# Side-chain swaps in a minibinder against holo-[acyl-carrier-protein] synthase

Our target was bacterial holo-[acyl-carrier-protein] synthase.

Target sequence: MKGIGIDIVEIGRIKKIYNLYPQKFRTRIFTQEELSYCDRKSNPFPHLAVRFAAKEAVAKALGSGIRGISWKEIEVKKGEKGEVNINLGENARRLAENLGINKIMLSLSHSREYAVAQAIALNGGDKD

Starting binder: MEITFKELAERVLKEVGLSEDVEVDEEMLENPPESFAKIKDKDGNEVVSHPFVFKDKEGNVYLVIGVYSPKLDKVKVKLFKKLKDPFELIQ

The two are predicted to dock like this:
Amino acid sequence: MKGIGIDIVEIGRIKKIYNLYPQKFRTRIFTQEELSYCDRKSNPFPHLAVRFAAKEAVAKALGSGIRGISWKEIEVKKGEKGEVNINLGENARRLAENLGINKIMLSLSHSREYAVAQAIALNGGDKD
Amino acid sequence: MEITFKELAERVLKEVGLSEDVEVDEEMLENPPESFAKIKDKDGNEVVSHPFVFKDKEGNVYLVIGVYSPKLDKVKVKLFKKLKDPFELIQ
Repeated sequence: MKGIGIDIVEIGRIKKIYNLYPQKFRTRIFTQEELSYCDRKSNPFPHLAVRFAAKEAVAKALGSGIRGISWKEIEVKKGEKGEVNINLGENARRLAENLGINKIMLSLSHSREYAVAQAIALNGGDKD
Repeated sequence: MEITFKELAERVLKEVGLSEDVEVDEEMLENPPESFAKIKDKDGNEVVSHPFVFKDKEGNVYLVIGVYSPKLDKVKVKLFKKLKDPFELIQ
């Protein structure tokens, strides 16, 4: 394990920003695939909030914070079997490689008011 | 032995002494997590590490990281923090 990042986001804040700046918020933060997934939900805001928190958590786990990596370079992606994975854009992937990180594990959940994400950066672990 | 998400949350609350002050949020229980991080502990056993946000009857907000070992059927708390501000960053 090379790093851990945790982020908590108030779902109401995400909803407020989205309602004030729907085009800017959507296009700056989320990929089309993320938006397509979240928009299919009857209530998209918890799902948008966990993905926002996930991007922050991954950036922290990589040691850069979100300022060093564009939001869209950290994509929460559903695999073919429904599993959730992180897809890294070019700059984020290069950072992970330079740190010896070859896998990022993600835990996501939300309550009525909060979304939380944990990202665990792994180096592929040789046996001790 | 496999446990449910509800059981995991309840065991985490018990570990931090909040079982009587917090009820698990119904929204959380009705919307199972999209993802659980499965990692290896120091002995090579698979464990599940998961974050929880709990709110007590007085409005205090807590961040808890629970680690569950299916092999041992045991929950350990890796992080337990009472937040002053819901946007407070943690490490």

Nobody measured binding here; every structure and outcome came from a prediction model.

## V53I + V61Q

We began on the binder's second and third strands, where V53 lay against target I8, Y114 and V116, and V61 against Y114. Predicted affinity was lower. I53 traded I8 for target S111, and Q61 added a hydrogen bond to target E113, but binder D25 lost its salt bridge to target R112. Either swap could have been responsible.

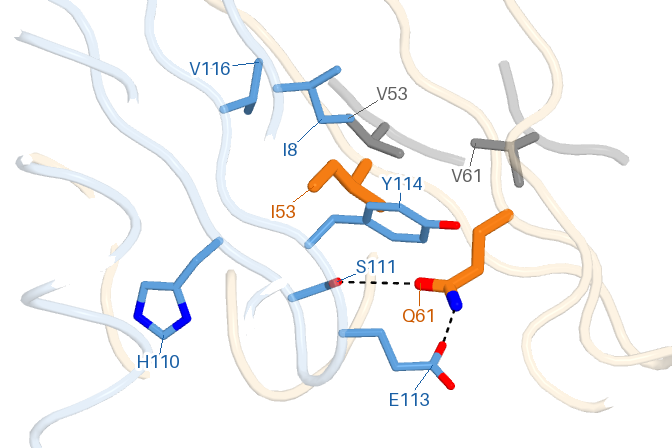
V53I + V61Q near target I8, E113, Y114 and V116, with old side chains gray, new ones orange and target residues blue. Dashes in these pictures mark polar contacts in a single prediction; the text follows the consensus of the predictions, so the two can differ.

## F36L + K38R + V53F

Again from the starting binder, this variant changed V53 along with F36, which grazed target L106 and S107, and K38, which grazed M105. Modelled binding was essentially unchanged. L36 and R38 stayed peripheral, while F53 kept valine's partners and added target S111. The site apparently had room for a ring, but we kept the parent sequence.

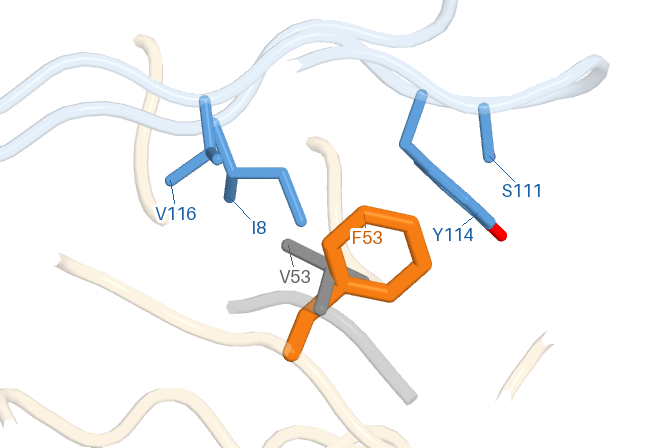
V53F beside target I8, S111, Y114 and V116.

## P33K + F87I

Binder P33, in a loop, brushed target L108 and S109; F87, on the fifth strand, rested against E10 and R13. This pair was predicted to impair binding. K33 only skimmed target K81, and I87 had no lasting partner. Perhaps isoleucine lacked the ring's reach, though removing proline may also have loosened the loop.

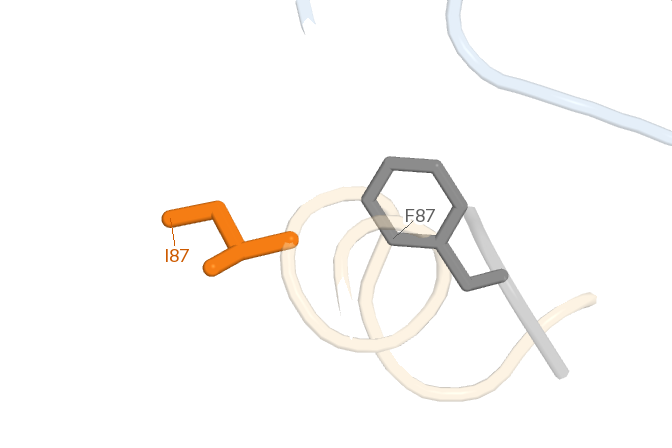
F87I, with the old binder laid onto the new pose and no target residue near enough to draw.

## D21N + N31Y + A37I

Binder D21 made no consistent contact, and loop residue N31 touched target H110. A37, on the first strand, met target M105 and made a backbone hydrogen bond to S107.

The modelled interaction got stronger, and this became the parent sequence. Y31 spread over target L108, S109 and H110, hydrogen-bonding to the histidine. I37 lost the backbone bond but covered target M105, L106, S107, Q118 and I120. N21 stayed uninvolved. The larger side chains probably buried more of the target's strands, although no swap was isolated.

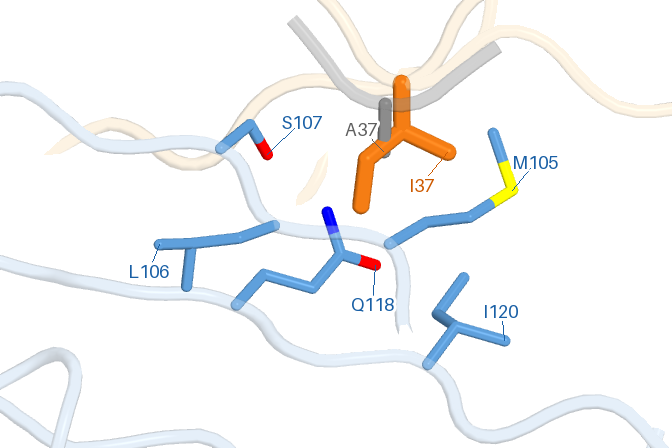
A37I among target M105, L106, S107, Q118 and I120.

## Y31N + P32K

Next, binder Y31, lying along target L108 to H110, went back to asparagine, and P32, which skirted K81 and G82, became lysine. The variant was inferior by the score. N31 kept only faint contact with target L108 and S109, and K32 with K81. Losing the ring and its hydrogen bond was the likeliest cost.

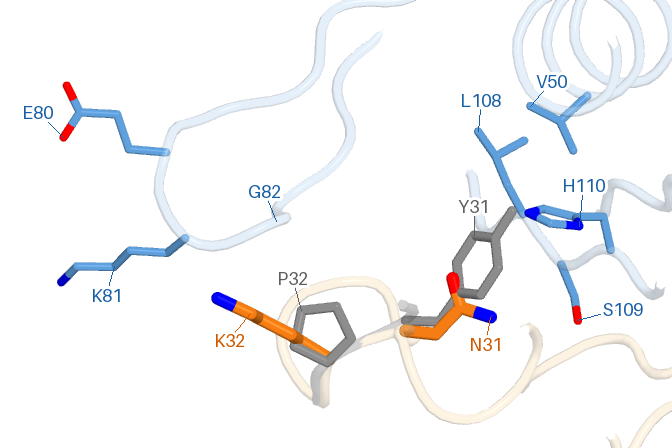
Y31N + P32K near target K81, G82, L108, S109 and H110.

## S35G + K78R

In the binder's loop, S35 lightly touched target G82, V84, L106 and S107, while K78, on the fourth strand, had no regular partner. Predicted affinity was much lower. G35 made a backbone hydrogen bond to target S107 and R78 stayed free, but binder Y31 lost its grip on target L108 to H110. Glycine's flexibility may have unsettled the loop that positioned the tyrosine.

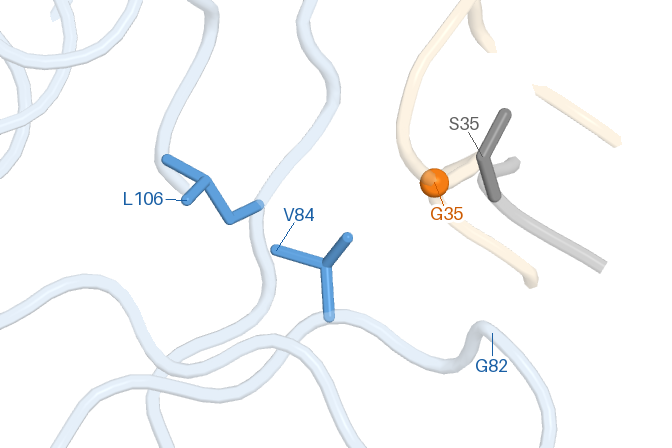
S35G beside target G82, V84 and L106.

## P51L + I65D

Binder P51, on the second strand, nestled among target S107, L108 and V116 to Q118, with a backbone hydrogen bond to S109. I65, on the third, met target I6 and Q118. This variant was expected to be a far weaker binder. The model could not place it reliably, leaving no contacts to interpret. Leucine may have crowded a snug site, or aspartate may have put a charge against nonpolar surface.

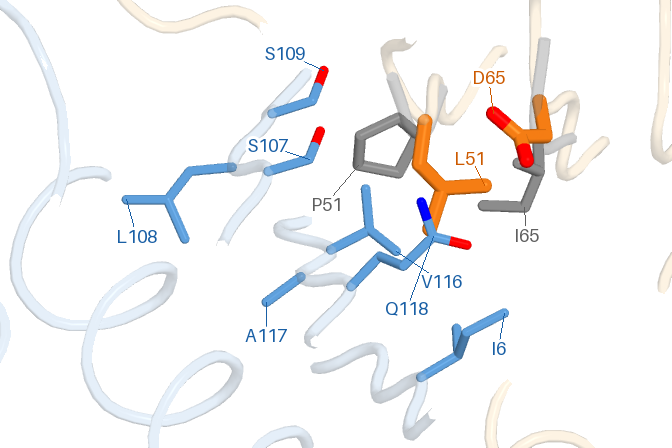
P51L + I65D with target I6, S107 to S109 and V116 to Q118.

## M28N + I37N

Here we changed binder M28, a second-helix residue at the fringe of target H110 and S111, and I37, which spanned the patch from M105 to I120. The modelled interaction got weaker. N28 lost touch with the target. N37 hydrogen-bonded to the backbone of target L106 but gave up S107 and Q118, suggesting that a polar bond was poor payment for hydrophobic coverage.

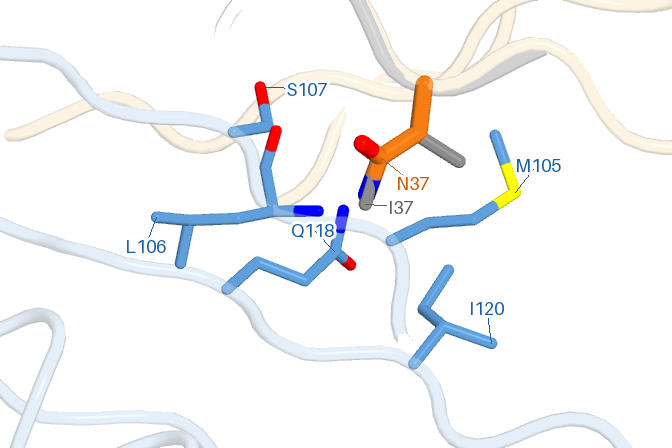
I37N facing target M105, L106, S107, Q118 and I120.

## K55P + I65R

On the binder's second strand, K55 formed a salt bridge with target E113, while I65 sat against I6 and Q118. The swaps were predicted to impair binding. P55 touched target S111 but could not replace the charge pair. R65 reached target I4 and hydrogen-bonded to Q118, leaving I6. Both the broken salt bridge and a charge near hydrophobic residues were plausible costs.

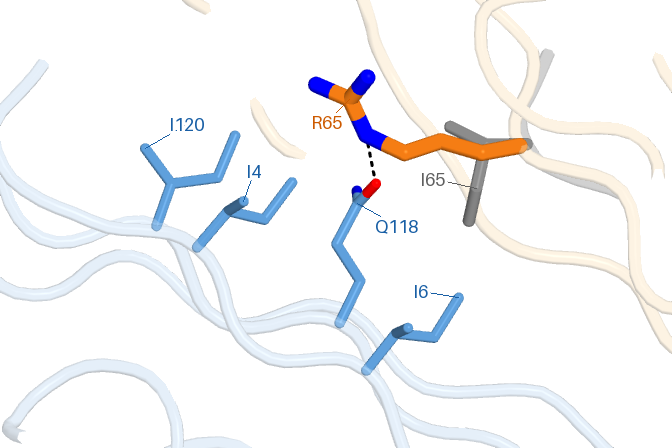
I65R near target I4, I6, Q118 and I120.

## I37F + K38R

Binder I37 covered target M105 to S107, Q118 and I120, and its neighbour K38 only brushed M105. Predicted affinity came out far lower. Both new residues kept the same partners, so their contacts did not explain it, though binder S49 lost its hydrogen bond to target Q118. Since K38R had appeared in a neutral variant, I would suspect that the ring fitted poorly.

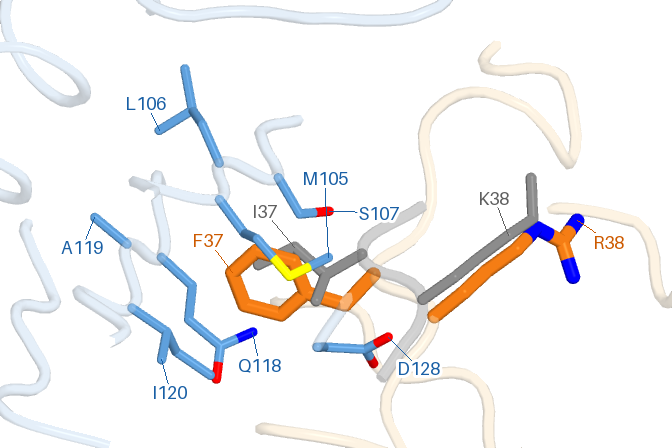
I37F + K38R with target M105, L106, S107, Q118 and I120.

## M28Q + P86G

Binder M28 was still only grazing target H110 and S111, and P86, on the fifth strand, had no persistent contact. The variant was superior by the score and became the parent sequence. Q28 settled against target H110, with a hydrogen bond between their backbones. G86 touched nothing steadily, but binder F80 and K82 gained target I6 and I8, respectively. A small reseating at either site could have helped.

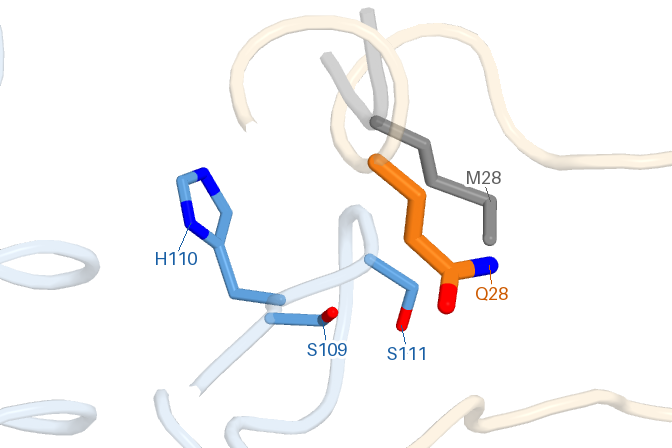
M28Q beside target S109, H110 and S111.

## F5A + P32K

F5, in the binder's first helix, had only glancing contact with target S109, as did P32 with K81 and G82. Together the swaps were predicted to improve binding, giving a new parent sequence. A5 made no stable contact and K32 just skimmed target K81, so any benefit was probably indirect: binder L63 gained target I8 and F87 gained I6, although some hydrogen bonds disappeared. Finding P32K tolerated here also pointed toward Y31N as the earlier problem.

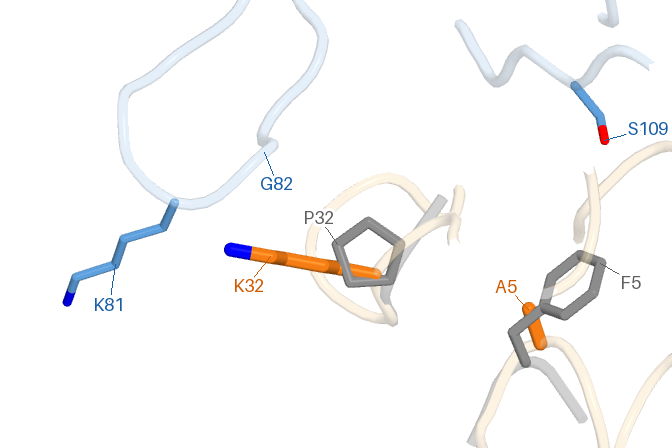
F5A + P32K near target K81, G82 and S109.

## Q28E + S35I

Both binder residues here made backbone hydrogen bonds, Q28 to target H110 and S35 to S107. The modelled interaction got much weaker. I35 kept its bond, whereas E28 touched H110 without one, and binder Y31 slipped off target L108 and S109. As with glycine, replacing S35 may have disturbed the tyrosine's loop, but the new charge could also have contributed.

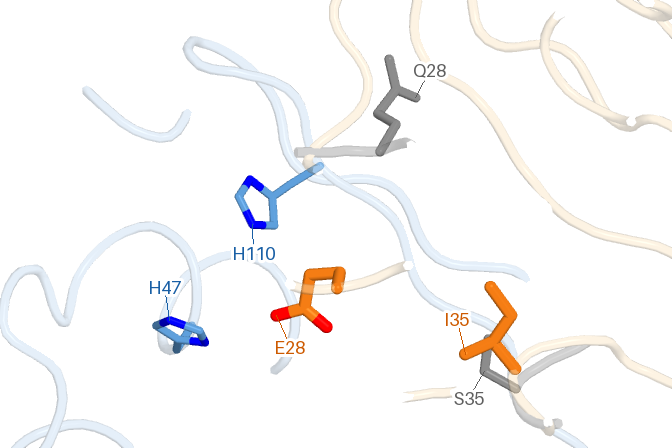
Q28E + S35I near target H47 and H110, with the old binder laid onto the new pose.

## Q28R + Y31I

These binder positions shared target H110: Q28 bonded to its backbone, and Y31 hydrogen-bonded to it while covering L108 and S109. We got what was expected to be a much weaker binder. R28 touched H110 without the backbone bond, and I31 hardly reached L108 and S109. Hydrophobicity alone seemed unable to replace tyrosine's flat ring and hydroxyl, though arginine may have shared the blame.

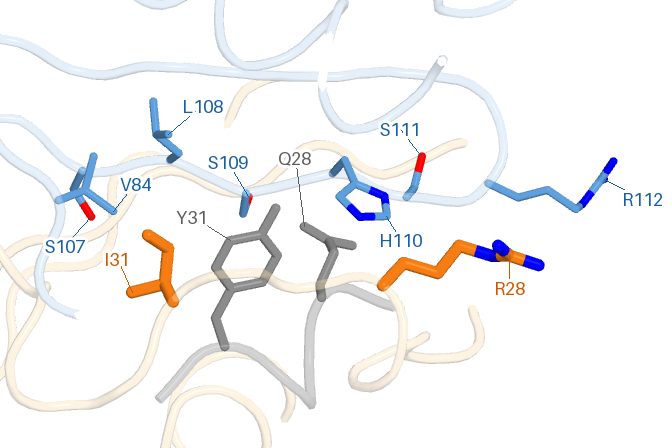
Q28R + Y31I along target S107 to R112.

## I37H + F87N

Binder I37 occupied its patch around target M105 and I120, and F87 by now lay across target I6, D7 and I8. By the score, this variant was far inferior. The binder shifted, with H37 hydrogen-bonding to the backbones of target V84 and L106 and abandoning S107, Q118 and I120. N87 merely brushed target E10 and R13. Polar replacements had probably weakened both hydrophobic anchors.

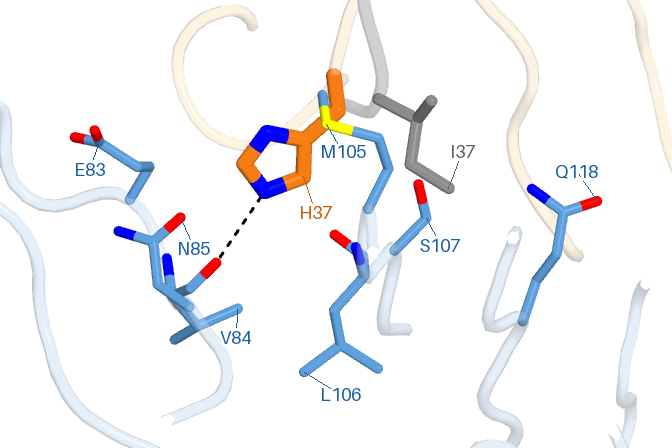
I37H with target E83, V84, M105, L106, S107 and Q118.

## Q28R + E34D

Binder Q28 held the backbone of target H110, and loop residue E34 leaned on target K81. Predicted affinity was sharply lower. R28 kept a backbone bond to H110 but came close to the positively charged target R112, and binder D25 lost its hydrogen bond to that residue. The shorter D34 only grazed target K81 and E83. Repulsion may have contributed, though it was not seen in the other Q28R variant.

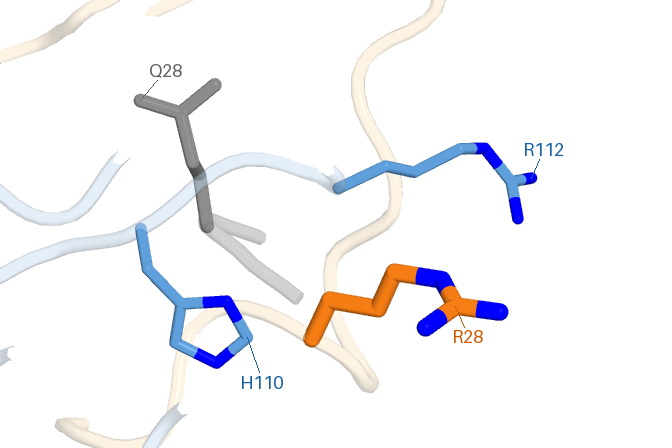
Q28R near target H110 and R112, with the old binder laid onto the new pose.

## Q28M + H50F

This variant returned binder Q28, at target H110, to methionine and replaced H50, a second-strand residue hydrogen-bonded to target S107. The modelled interaction held about level, and the parent sequence stayed. M28 kept the backbone bond, while F50 exchanged the S107 bond for contact with target S109. Neither polar side chain seemed essential, unless the effects cancelled.

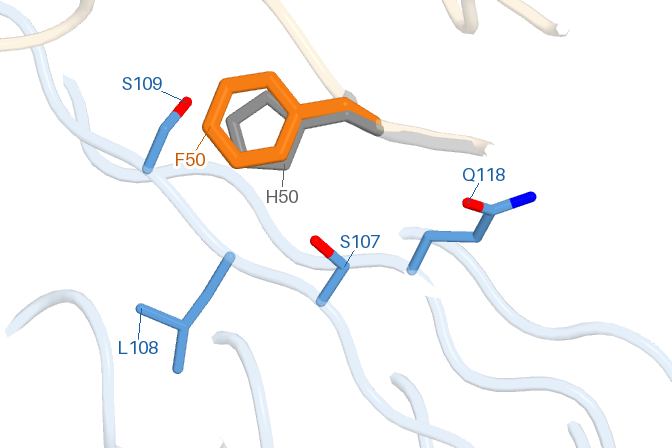
H50F beside target S107, L108, S109 and Q118.

## What the predictions favored

The best design came from F5A + P32K and carried F5A + D21N + M28Q + N31Y + P32K + A37I + P86G. Its interface was modelled with confidence, and its predicted affinity was far higher than the starting binder's.

Final binder: MEITAKELAERVLKEVGLSENVEVDEEQLEYKPESFIKIKDKDGNEVVSHPFVFKDKEGNVYLVIGVYSPKLDKVKVKLFKKLKDGFELIQ

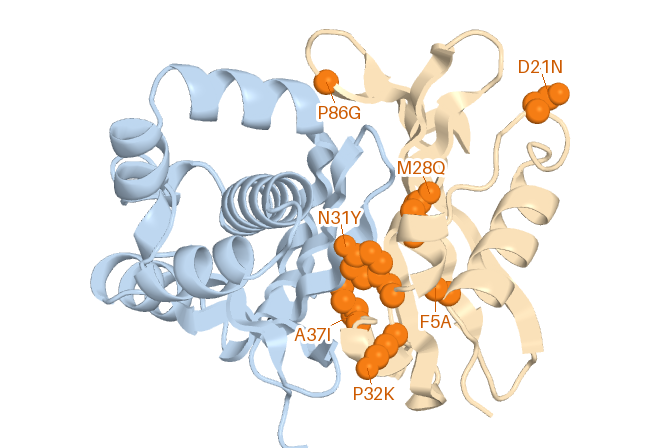
The final complex, with the target pale blue, the binder pale orange and side chains that differ from the start as orange spheres.

Swaps always came in groups, so these preferences remain inferences. The predictions favored a binder that covered the target's strands with well-fitted, largely nonpolar side chains. At binder position 37, that meant isoleucine over target M105 to I120; variants with asparagine, histidine or phenylalanine fared worse. At 31 it meant tyrosine along target L108 to H110, and at 87, phenylalanine across I6 to I8. Binder P51 and I65 were best left against the target's V116 to Q118 stretch, while V53 and L63 extended the hydrophobic face toward Y114 and I8.

Around that core, the predictions favored glutamine or methionine at binder position 28 beside target H110, serine at 35 in the tyrosine's loop, and lysine at 55 opposite target E113. They argued against charges at binder positions 28 and 65, and above all against giving up close hydrophobic coverage for an extra hydrogen bond.